Sulfurtransferase TusA posed a problem of mixed chemistry. The site lay largely across β-strands, where charged side chains stood among nonpolar ones, and it extended onto a neighbouring helix. An antibody covering such a surface had to bury the hydrophobic groups while supplying new partners for the polar groups it stripped of water.

The TusA sequence was: MTTTKLDLTGLKCPLPALKTRKALKSVTPGDFLEVHCTDPLSVIDIPNLIRETGDKVEITERSDARIVFLIEKTNGTIDKSNNASPRT

The starting antibody Fv was: VH: EVQLVQSGAEVKKPGASVKVSCKASGYTSRIDQIHWVRQAPGQGLEWIGYIIMAIGKTTYRRKFQGRVTMTADTSTSTVYMELSSLRSEDTAVYYCARMGVFISNQYQDNYWGQGTLVTVSS VL: DVQVTQSPSSLSASVGDRVTITCRSSQSLSEFFFFPSLSWYLHKPGKAPQLLIYEASNRFSGVPDRFSGSGSGTDFTLTISSLQPEDFATYYCQQHYNNVGTFGQGTKVEIK

Computed backbone of the complex, before any changes:
Amino acid sequence: MTTTKLDLTGLKCPLPALKTRKALKSVTPGDFLEVHCTDPLSVIDIPNLIRETGDKVEITERSDARIVFLIEKTNGTIDKSNNASPRT
Amino acid sequence: EVQLVQSGAEVKKPGASVKVSCKASGYTSRIDQIHWVRQAPGQGLEWIGYIIMAIGKTTYRRKFQGRVTMTADTSTSTVYMELSSLRSEDTAVYYCARMGVFISNQYQDNYWGQGTLVTVSS
Amino acid sequence: DVQVTQSPSSLSASVGDRVTITCRSSQSLSEFFFFPSLSWYLHKPGKAPQLLIYEASNRFSGVPDRFSGSGSGTDFTLTISSLQPEDFATYYCQQHYNNVGTFGQGTKVEIK
């Protein structure tokens, strides 16, 4: 299992969600993406993105200083498989 | 369908340790936070801390730091809470819980184990 | 750690009464402008606690409409608009600021 850290602190809507979506395309199913944000709107934008992608998300830190999301990349059980698999 | 099933009651002497297990069955996300909460006789609920099962990250209430250790076995979907240097005031029912306090209209989880009585007596 | 204090410690009320319980935090829980980090639980002897309200004002799935939550900053309120016989319980607020959970001391509601 691999966790990739994505530092989006200082960025504002819509950039945290856009960059998270881009990063998720490179995450292998079963691996994790840890996203660091300071924009208060990220508590709306990131969960909405993850609902759309069918992955799983949890907040691991929530303070005045930042919000940290832990995202688990799934096999795409809600949608069709990701066609970008490098081995298939 | 999701259940948190805890280990049985324990009787311990002061100075000993206790290790309580919490096995998740049904659906459980690997990133779920599993919290531990206790209630001593005649007292309110007291939060101890949590663990993220998949990565083993823990956060403990300051009162318990140095005495509590939480661990996870992802192969069995089981978390453990160990409390050391037991005193009579540690006598309580101990609960594990999945507390879904994440802000989202799509995400609401709240599941509790049945509780484990730990009695500390001479 | 953030402290939360409930008021009152106990109350007696009749079926149909409006009941209000307050929770005060030692520190503001409005870390972001949408979602205060405060929950309300119901706890009956011999049972696990049951979530009623999360993020100060959102009813958990299956919770009757008579339960409502409000407040922001340091002051929060649970309201039961028309008390029912099954509402006899101890009620707790819980804060989750900085991922550290702390419960209030509880409010026992007795129905006559």

Every structure and binding effect described here was computed with a predictive model, and none was measured. Antibody residues carry the prefix HC (heavy chain) or LC (light chain) and are numbered sequentially along each chain; residues without a prefix belong to TusA. Each step was compared with the parent sequence, meaning the best design up to that point.

## Step 1: LC F34Y

The edit LC F34Y, in CDR-L1, was predicted to leave binding about the same. LC Phe34 had rested against Leu41 and Ile44, whereas tyrosine found no lasting partner. Its hydroxyl may have suited that nonpolar patch poorly, although losing these contacts carried no evident cost. The edit was not kept.

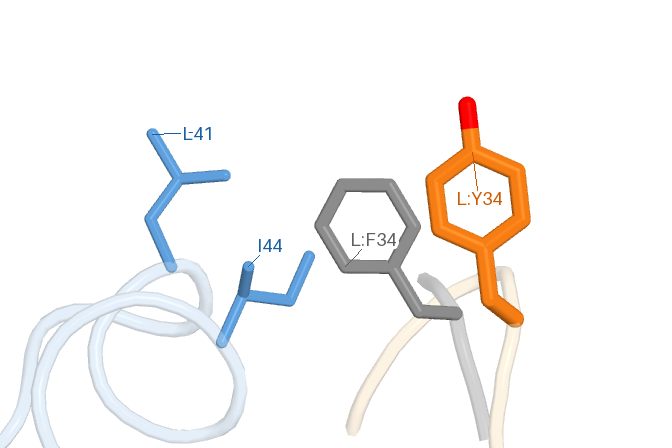
LC F34Y near Leu41 and Ile44, with the old side chain in gray, the new one in orange and target residues in blue. In every panel, a dashed line is a polar contact in that particular model; the discussion ignores those that don't recur across predictions.

## Step 2: HC S104F and LC F35H

Together, HC S104F and LC F35H were expected neither to help nor to hurt. The new phenylalanine in CDR-H3 reached Ile44, where serine had made no stable contact. Histidine, however, gave up the packing of LC Phe35 against Val43 and Ile44 and its backbone hydrogen bond to Arg62. Gain and loss may have cancelled, and the parent sequence stood.

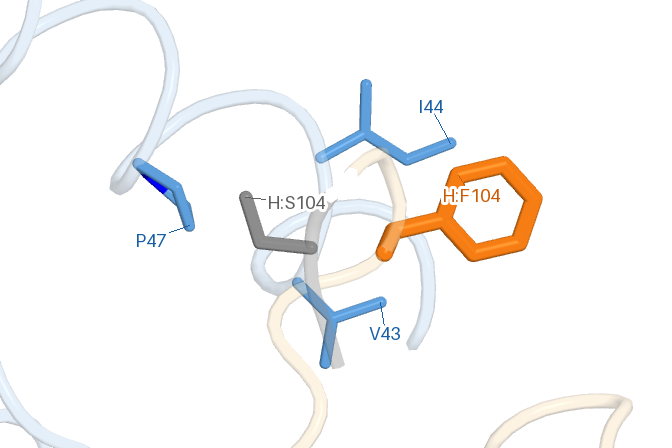
HC S104F beside target residues Val43, Ile44 and Pro47.

## Step 3: HC Y107F

With HC Y107F, predicted binding was essentially unchanged. Without its hydroxyl, this previously unengaged CDR-H3 ring lay against Ser85, Pro86 and Arg87, while HC Tyr27 lost its hydrogen bond to Lys56. Chain ends are often mobile, so contact with the tail of TusA may have been worth little. The edit was set aside.

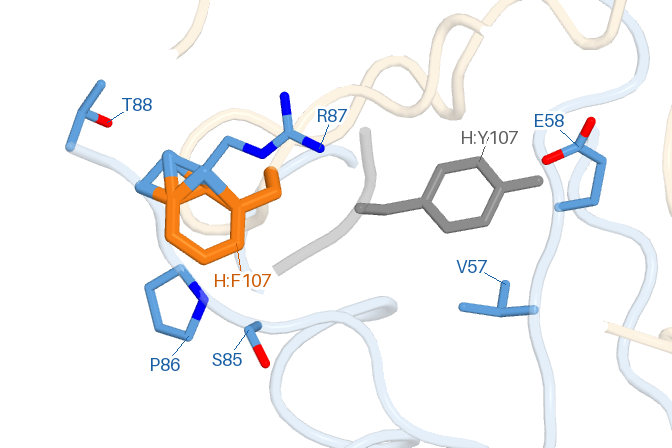
HC Y107F with Val57, Glu58 and the target segment from Ser85 to Thr88.

## Step 4: LC S37K and LC N99R

The variant carrying LC S37K and LC N99R was predicted to bind far worse and was discarded. In the parent sequence, LC Ser37 grazed Arg62, and LC Asn99 hydrogen-bonded to the Thr60 backbone while lying against Glu61. The variant could not be placed reliably on TusA, so no new contacts explained the result. Repulsion or crowding from long cationic side chains near Arg62 was one possibility.

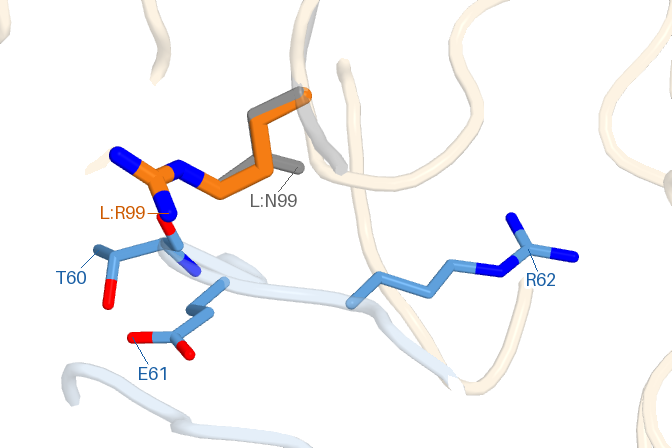
LC N99R laid onto the earlier pose, near Thr60, Glu61 and Arg62.

## Step 5: HC Y27Q and HC S104W

Combining HC Y27Q with HC S104W made little difference to predicted binding. Tryptophan reached Ile44 and Asn48, but glutamine lost the hold that HC Tyr27 had on Lys56, and the salt bridge from HC Arg98 to Glu58 disappeared. As in step 2, new aromatic packing may have been offset elsewhere. Neither edit was retained.

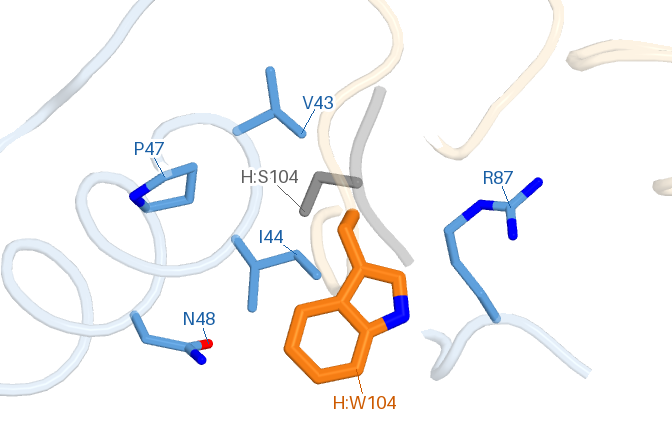
HC S104W among Val43, Ile44, Pro47, Asn48 and Arg87 of TusA.

## Step 6: HC R30K and HC I52F

The pair HC R30K and HC I52F was predicted to weaken binding. HC Arg30 had formed a salt bridge with Glu72, whereas lysine offered that residue only a backbone hydrogen bond. In CDR-H2, phenylalanine kept the contact with Thr60 and spread onto Glu58. Either the lost ion pair or a bulky ring beside a carboxylate could have been responsible, and both edits were dropped.

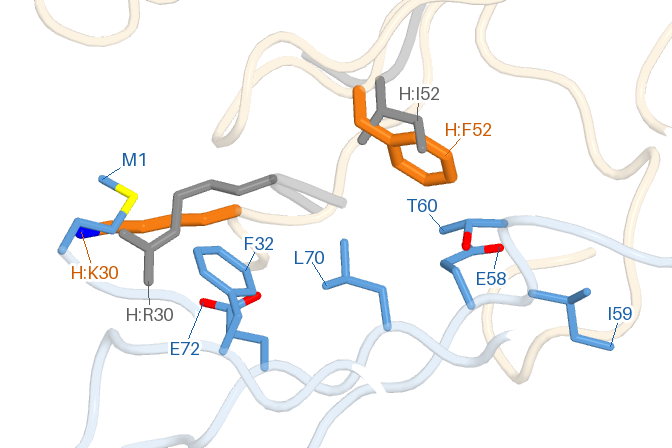
HC R30K and HC I52F with target residues including Glu58, Thr60 and Glu72.

## Step 7: HC Y107R and LC E31L

After HC Y107R and LC E31L, the antibody was expected to bind about as well as before. Neither original residue had a persistent partner; arginine found none either, and leucine only brushed Asp64. These changes in charge probably lay too far out to matter, and the parent sequence was retained.

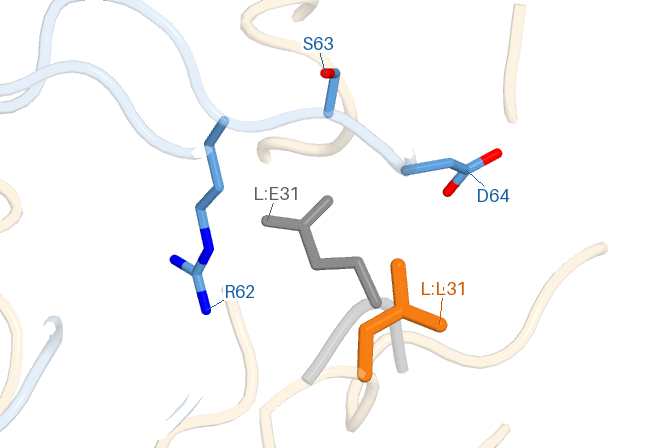
LC E31L near the target's Arg62, Ser63 and Asp64.

## Step 8: HC A54P and LC E31S

Introducing HC A54P with LC E31S was predicted to improve binding, and this variant became the parent sequence. Proline preserved alanine's contact with Phe32 and added Met1, while LC Ser31 remained unengaged. The antibody shifted on its target: HC Lys57 paired with Glu61, LC Phe32 and LC Asn98 engaged Asp64, and HC Tyr27 lost its hydrogen bond to Lys56. HC Ile31 also moved off Lys56 and Val57.

Proline may have stiffened CDR-H2 while adding nonpolar surface, and removing a glutamate may have eased the approach to Asp64. The step did not separate these effects.

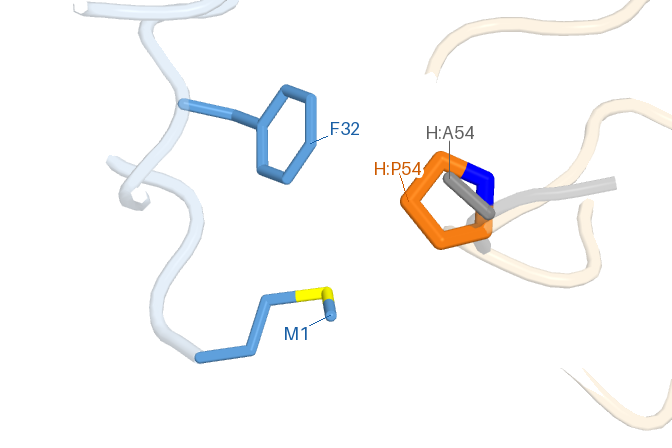
HC A54P beside Met1 and Phe32 of TusA.

## Step 9: HC S29E and HC P54Y

The edits HC S29E and HC P54Y were expected to hurt badly and were not kept. HC Ser29 had sat at the fringe of Lys56, Glu72 and Arg87; glutamate made no lasting contact, perhaps because Glu72 repelled it. Tyrosine still touched Met1 and Phe32 but lacked proline's backbone constraint. HC Asp32 also came close to Glu58, suggesting further strain between like charges.

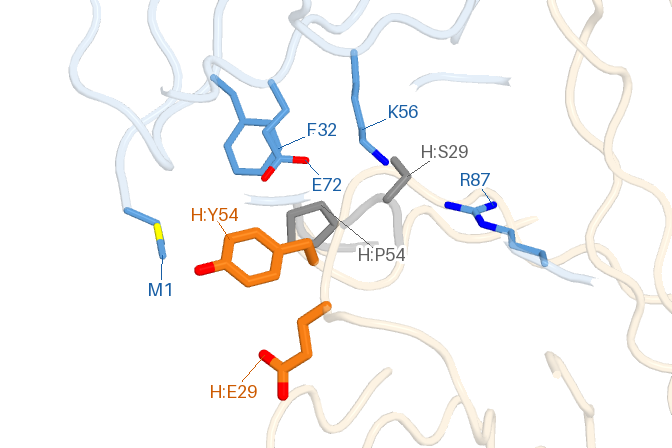
HC P54Y and HC S29E with Met1, Phe32, Lys56, Glu72 and Arg87.

## Step 10: HC I55T and LC S37G

With HC I55T and LC S37G, the design was expected to be a stronger binder, and both edits were carried forward. Their own contacts did not explain why: threonine met Leu70 as isoleucine had, and glycine, like serine, only skirted Arg62. Elsewhere, HC Arg30 gained packing against Gly30, HC Gln33 against Thr60 and LC Phe35 against Val43. The smaller residues may have let neighbouring loops settle closer.

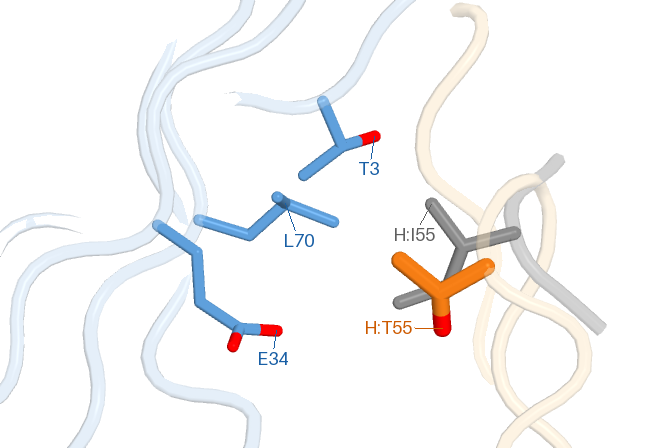
HC I55T near target residues Thr3, Glu34 and Leu70.

## Step 11: HC P54A and LC Y97L

The reversion HC P54A, made alongside LC Y97L, was predicted to impair binding severely. Alanine held Phe32 but released Met1, and leucine could not reproduce the hydrogen bond from LC Tyr97 to Asp64. The pose moved, and CDR-H1 lost hydrogen bonds to Lys56 and Glu72. Either edit might have unseated the antibody, and neither was adopted.

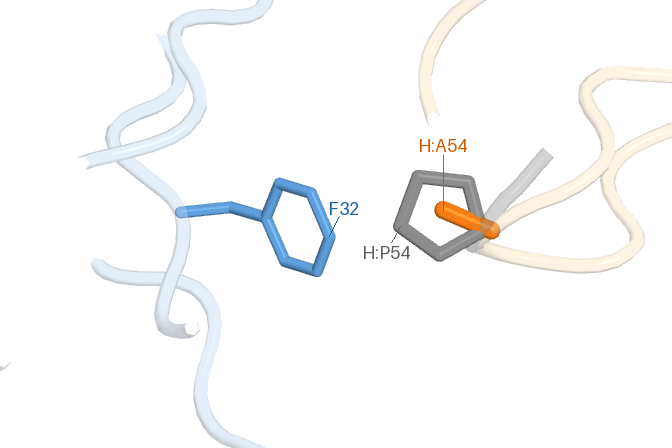
HC P54A beside Phe32, with the earlier binder laid onto the new pose.

## Step 12: HC I52V

On its own, HC I52V was predicted to strengthen binding, and it entered the parent sequence. Valine lay against Thr60 just as isoleucine had, so the contacts gave no explanation. A compact branched side chain may simply have fitted better against the strand. That reading agreed with step 6, although the larger phenylalanine had not been tested alone.

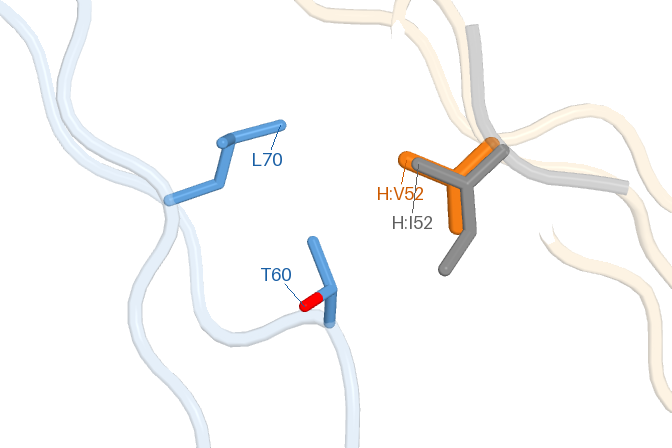
HC I52V with Thr60 and Leu70 of TusA.

## Step 13: HC F102W and HC N105L

Editing CDR-H3 with HC F102W and HC N105L gave what was expected to be a much weaker binder. Neither original residue had engaged TusA consistently. Leucine now reached Val43 and tryptophan grazed Arg62, but the pose changed, and HC Gln33 lost its hydrogen bond to Glu58 and its packing against Thr60. The added hydrophobic bulk seemed to displace more useful interactions, and the variant was rejected.

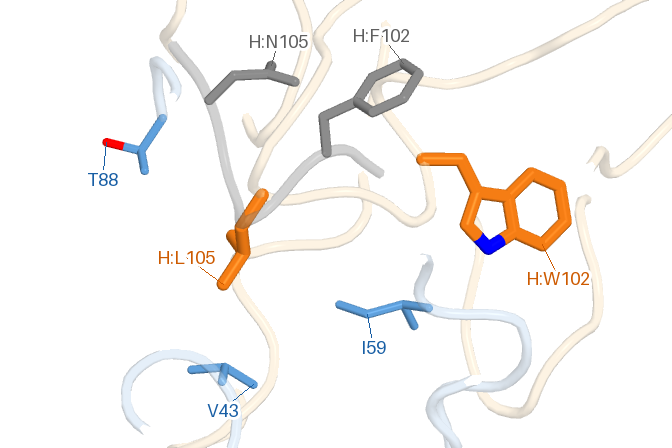
HC N105L and HC F102W near Val43, Ile59 and Thr88, with the earlier binder laid onto the new pose.

## Step 14: HC S29D and LC N99S

The combination of HC S29D and LC N99S was predicted to bind far worse, leaving the parent sequence unchanged. HC Ser29 had by now settled against Lys56 and hydrogen-bonded to Glu72. Aspartate did neither, and the backbone bond from HC Arg30 to Glu72 also broke. LC Ser99 preserved asparagine's hydrogen bonding to the Arg62 backbone but lost Glu61. Repulsion by Glu72 would fit both this step and step 9, though neither isolated it.

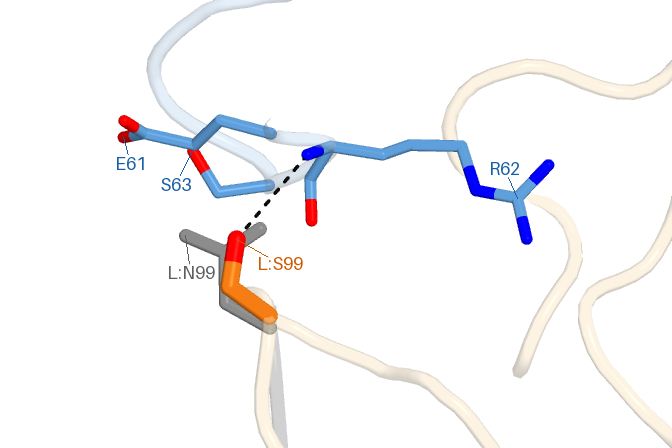
LC N99S alongside Glu61, Arg62 and Ser63.

## Step 15: HC P54A and LC F34G

Pairing HC P54A with LC F34G was predicted to weaken binding greatly, and the pair was discarded. Glycine removed the ring that now covered Pro40 and Val43 on the helix, and alanine again lost Met1. As in step 11, the pose shifted, HC Ile31 returned to Lys56 and Val57, and HC Ser29 lost its bond to Glu72. The recurrence suggested that proline helped set the heavy chain's position, though the missing ring could also have been costly.

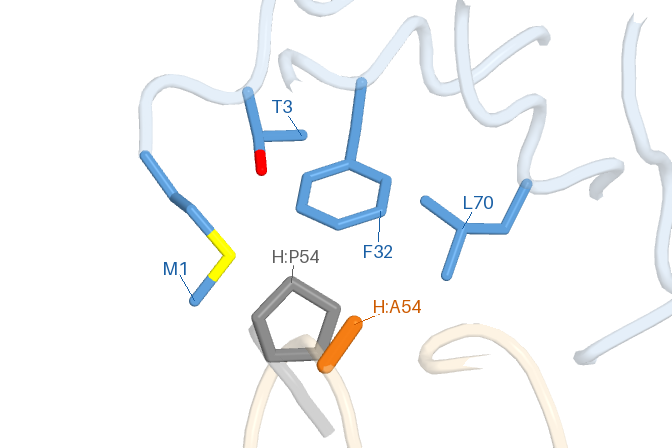
HC P54A with target residues Met1, Thr3, Phe32 and Leu70.

## Step 16: HC T28E and LC N98W

HC T28E and LC N98W together were expected to hurt substantially. The backbone hydrogen bond from HC Thr28 to Lys56 gave way to a marginal contact. Tryptophan covered Ser63 and Asp64 but forfeited asparagine's bond to the Asp64 backbone. LC Tyr97 lost its bond to Asp64 too, and HC Pro54 left Met1. Extra packing apparently could not repay these losses, so the parent sequence stood.

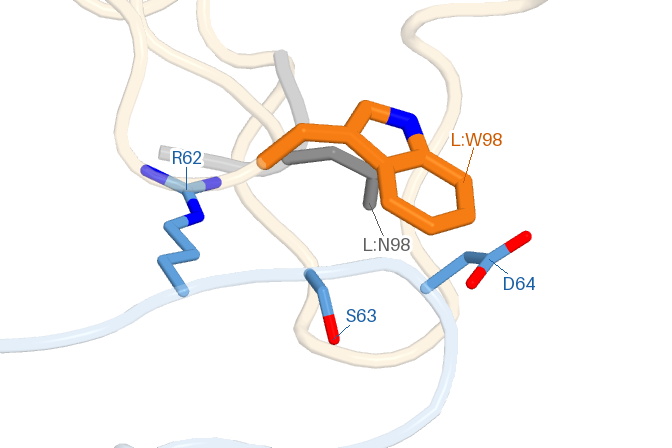
LC N98W beside Arg62, Ser63 and Asp64.

## Step 17: LC N98S and LC N99Y

In CDR-L3, LC N98S with LC N99Y was predicted to impair binding sharply, and neither edit was kept. Tyrosine still lay against Glu61 but no longer bonded to the Arg62 backbone. In the altered pose, LC Ser98 took up a main-chain bond to Arg62 and abandoned asparagine's contacts with Ser63 and Asp64. The loop appeared to have slipped out of register with the target strand.

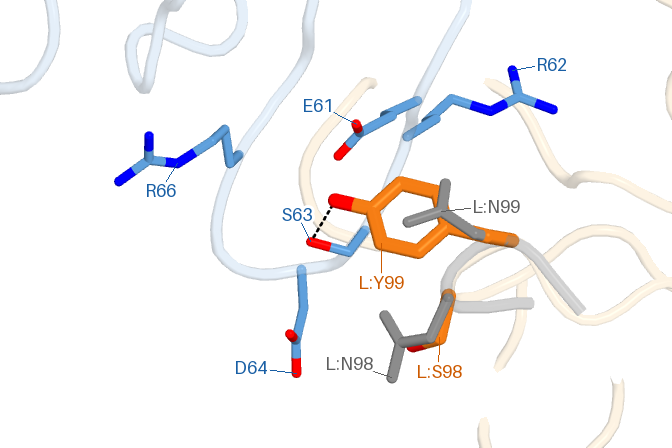
LC N99Y and LC N98S with Glu61, Arg62, Ser63, Asp64 and Arg66.

## The resulting design

The best design was the parent sequence established in step 12, which carried HC I52V, HC A54P, HC I55T, LC E31S and LC S37G. It was predicted to bind far better than the starting antibody, and its interface was modelled with confidence.

Its sequence was: VH: EVQLVQSGAEVKKPGASVKVSCKASGYTSRIDQIHWVRQAPGQGLEWIGYIVMPTGKTTYRRKFQGRVTMTADTSTSTVYMELSSLRSEDTAVYYCARMGVFISNQYQDNYWGQGTLVTVSS VL: DVQVTQSPSSLSASVGDRVTITCRSSQSLSSFFFFPGLSWYLHKPGKAPQLLIYEASNRFSGVPDRFSGSGSGTDFTLTISSLQPEDFATYYCQQHYNNVGTFGQGTKVEIK

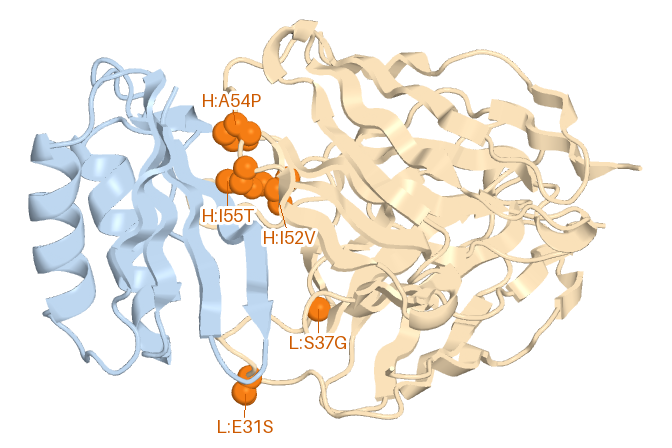
The whole final complex, with TusA in pale blue, the antibody in pale orange and side chains that differ from the start as orange spheres.

The predictions favored a heavy chain that matched the strands' charges with polar partners. HC Arg30 and HC Ser29 engaged Glu72, HC Gln33 and HC Arg98 engaged Glu58, HC Lys57 paired with Glu34, and the HC Thr28 backbone bonded to Lys56. Among these, modestly sized side chains supplied the packing: HC Ile31 on Phe32 and Leu70, HC Val52 on Thr60, HC Pro54 on Met1 and Phe32, and HC Thr55 on Leu70.

In the light chain, the favored design covered the helical patch around Pro40 and Val43 with the rings of LC Phe33, LC Phe34 and LC Phe35, and kept the minimal LC Gly37 near Arg62. The stretch from Glu61 to Asp64 was best served by hydrogen-bonding residues, namely LC Tyr97, LC Asn98 and LC Asn99.

The predictions disfavored variants with acidic residues at HC positions 28 or 29, added positive charge near Arg62, greater hydrophobic bulk at HC positions 52, 102 and 105, or replacements for HC Pro54 and the polar CDR-L3 residues. These warnings all came from paired edits, so individual blame remained uncertain. New aromatic contacts from CDR-H3 brought no net gain; the modelled site rewarded compact side chains that left its polar network well paired.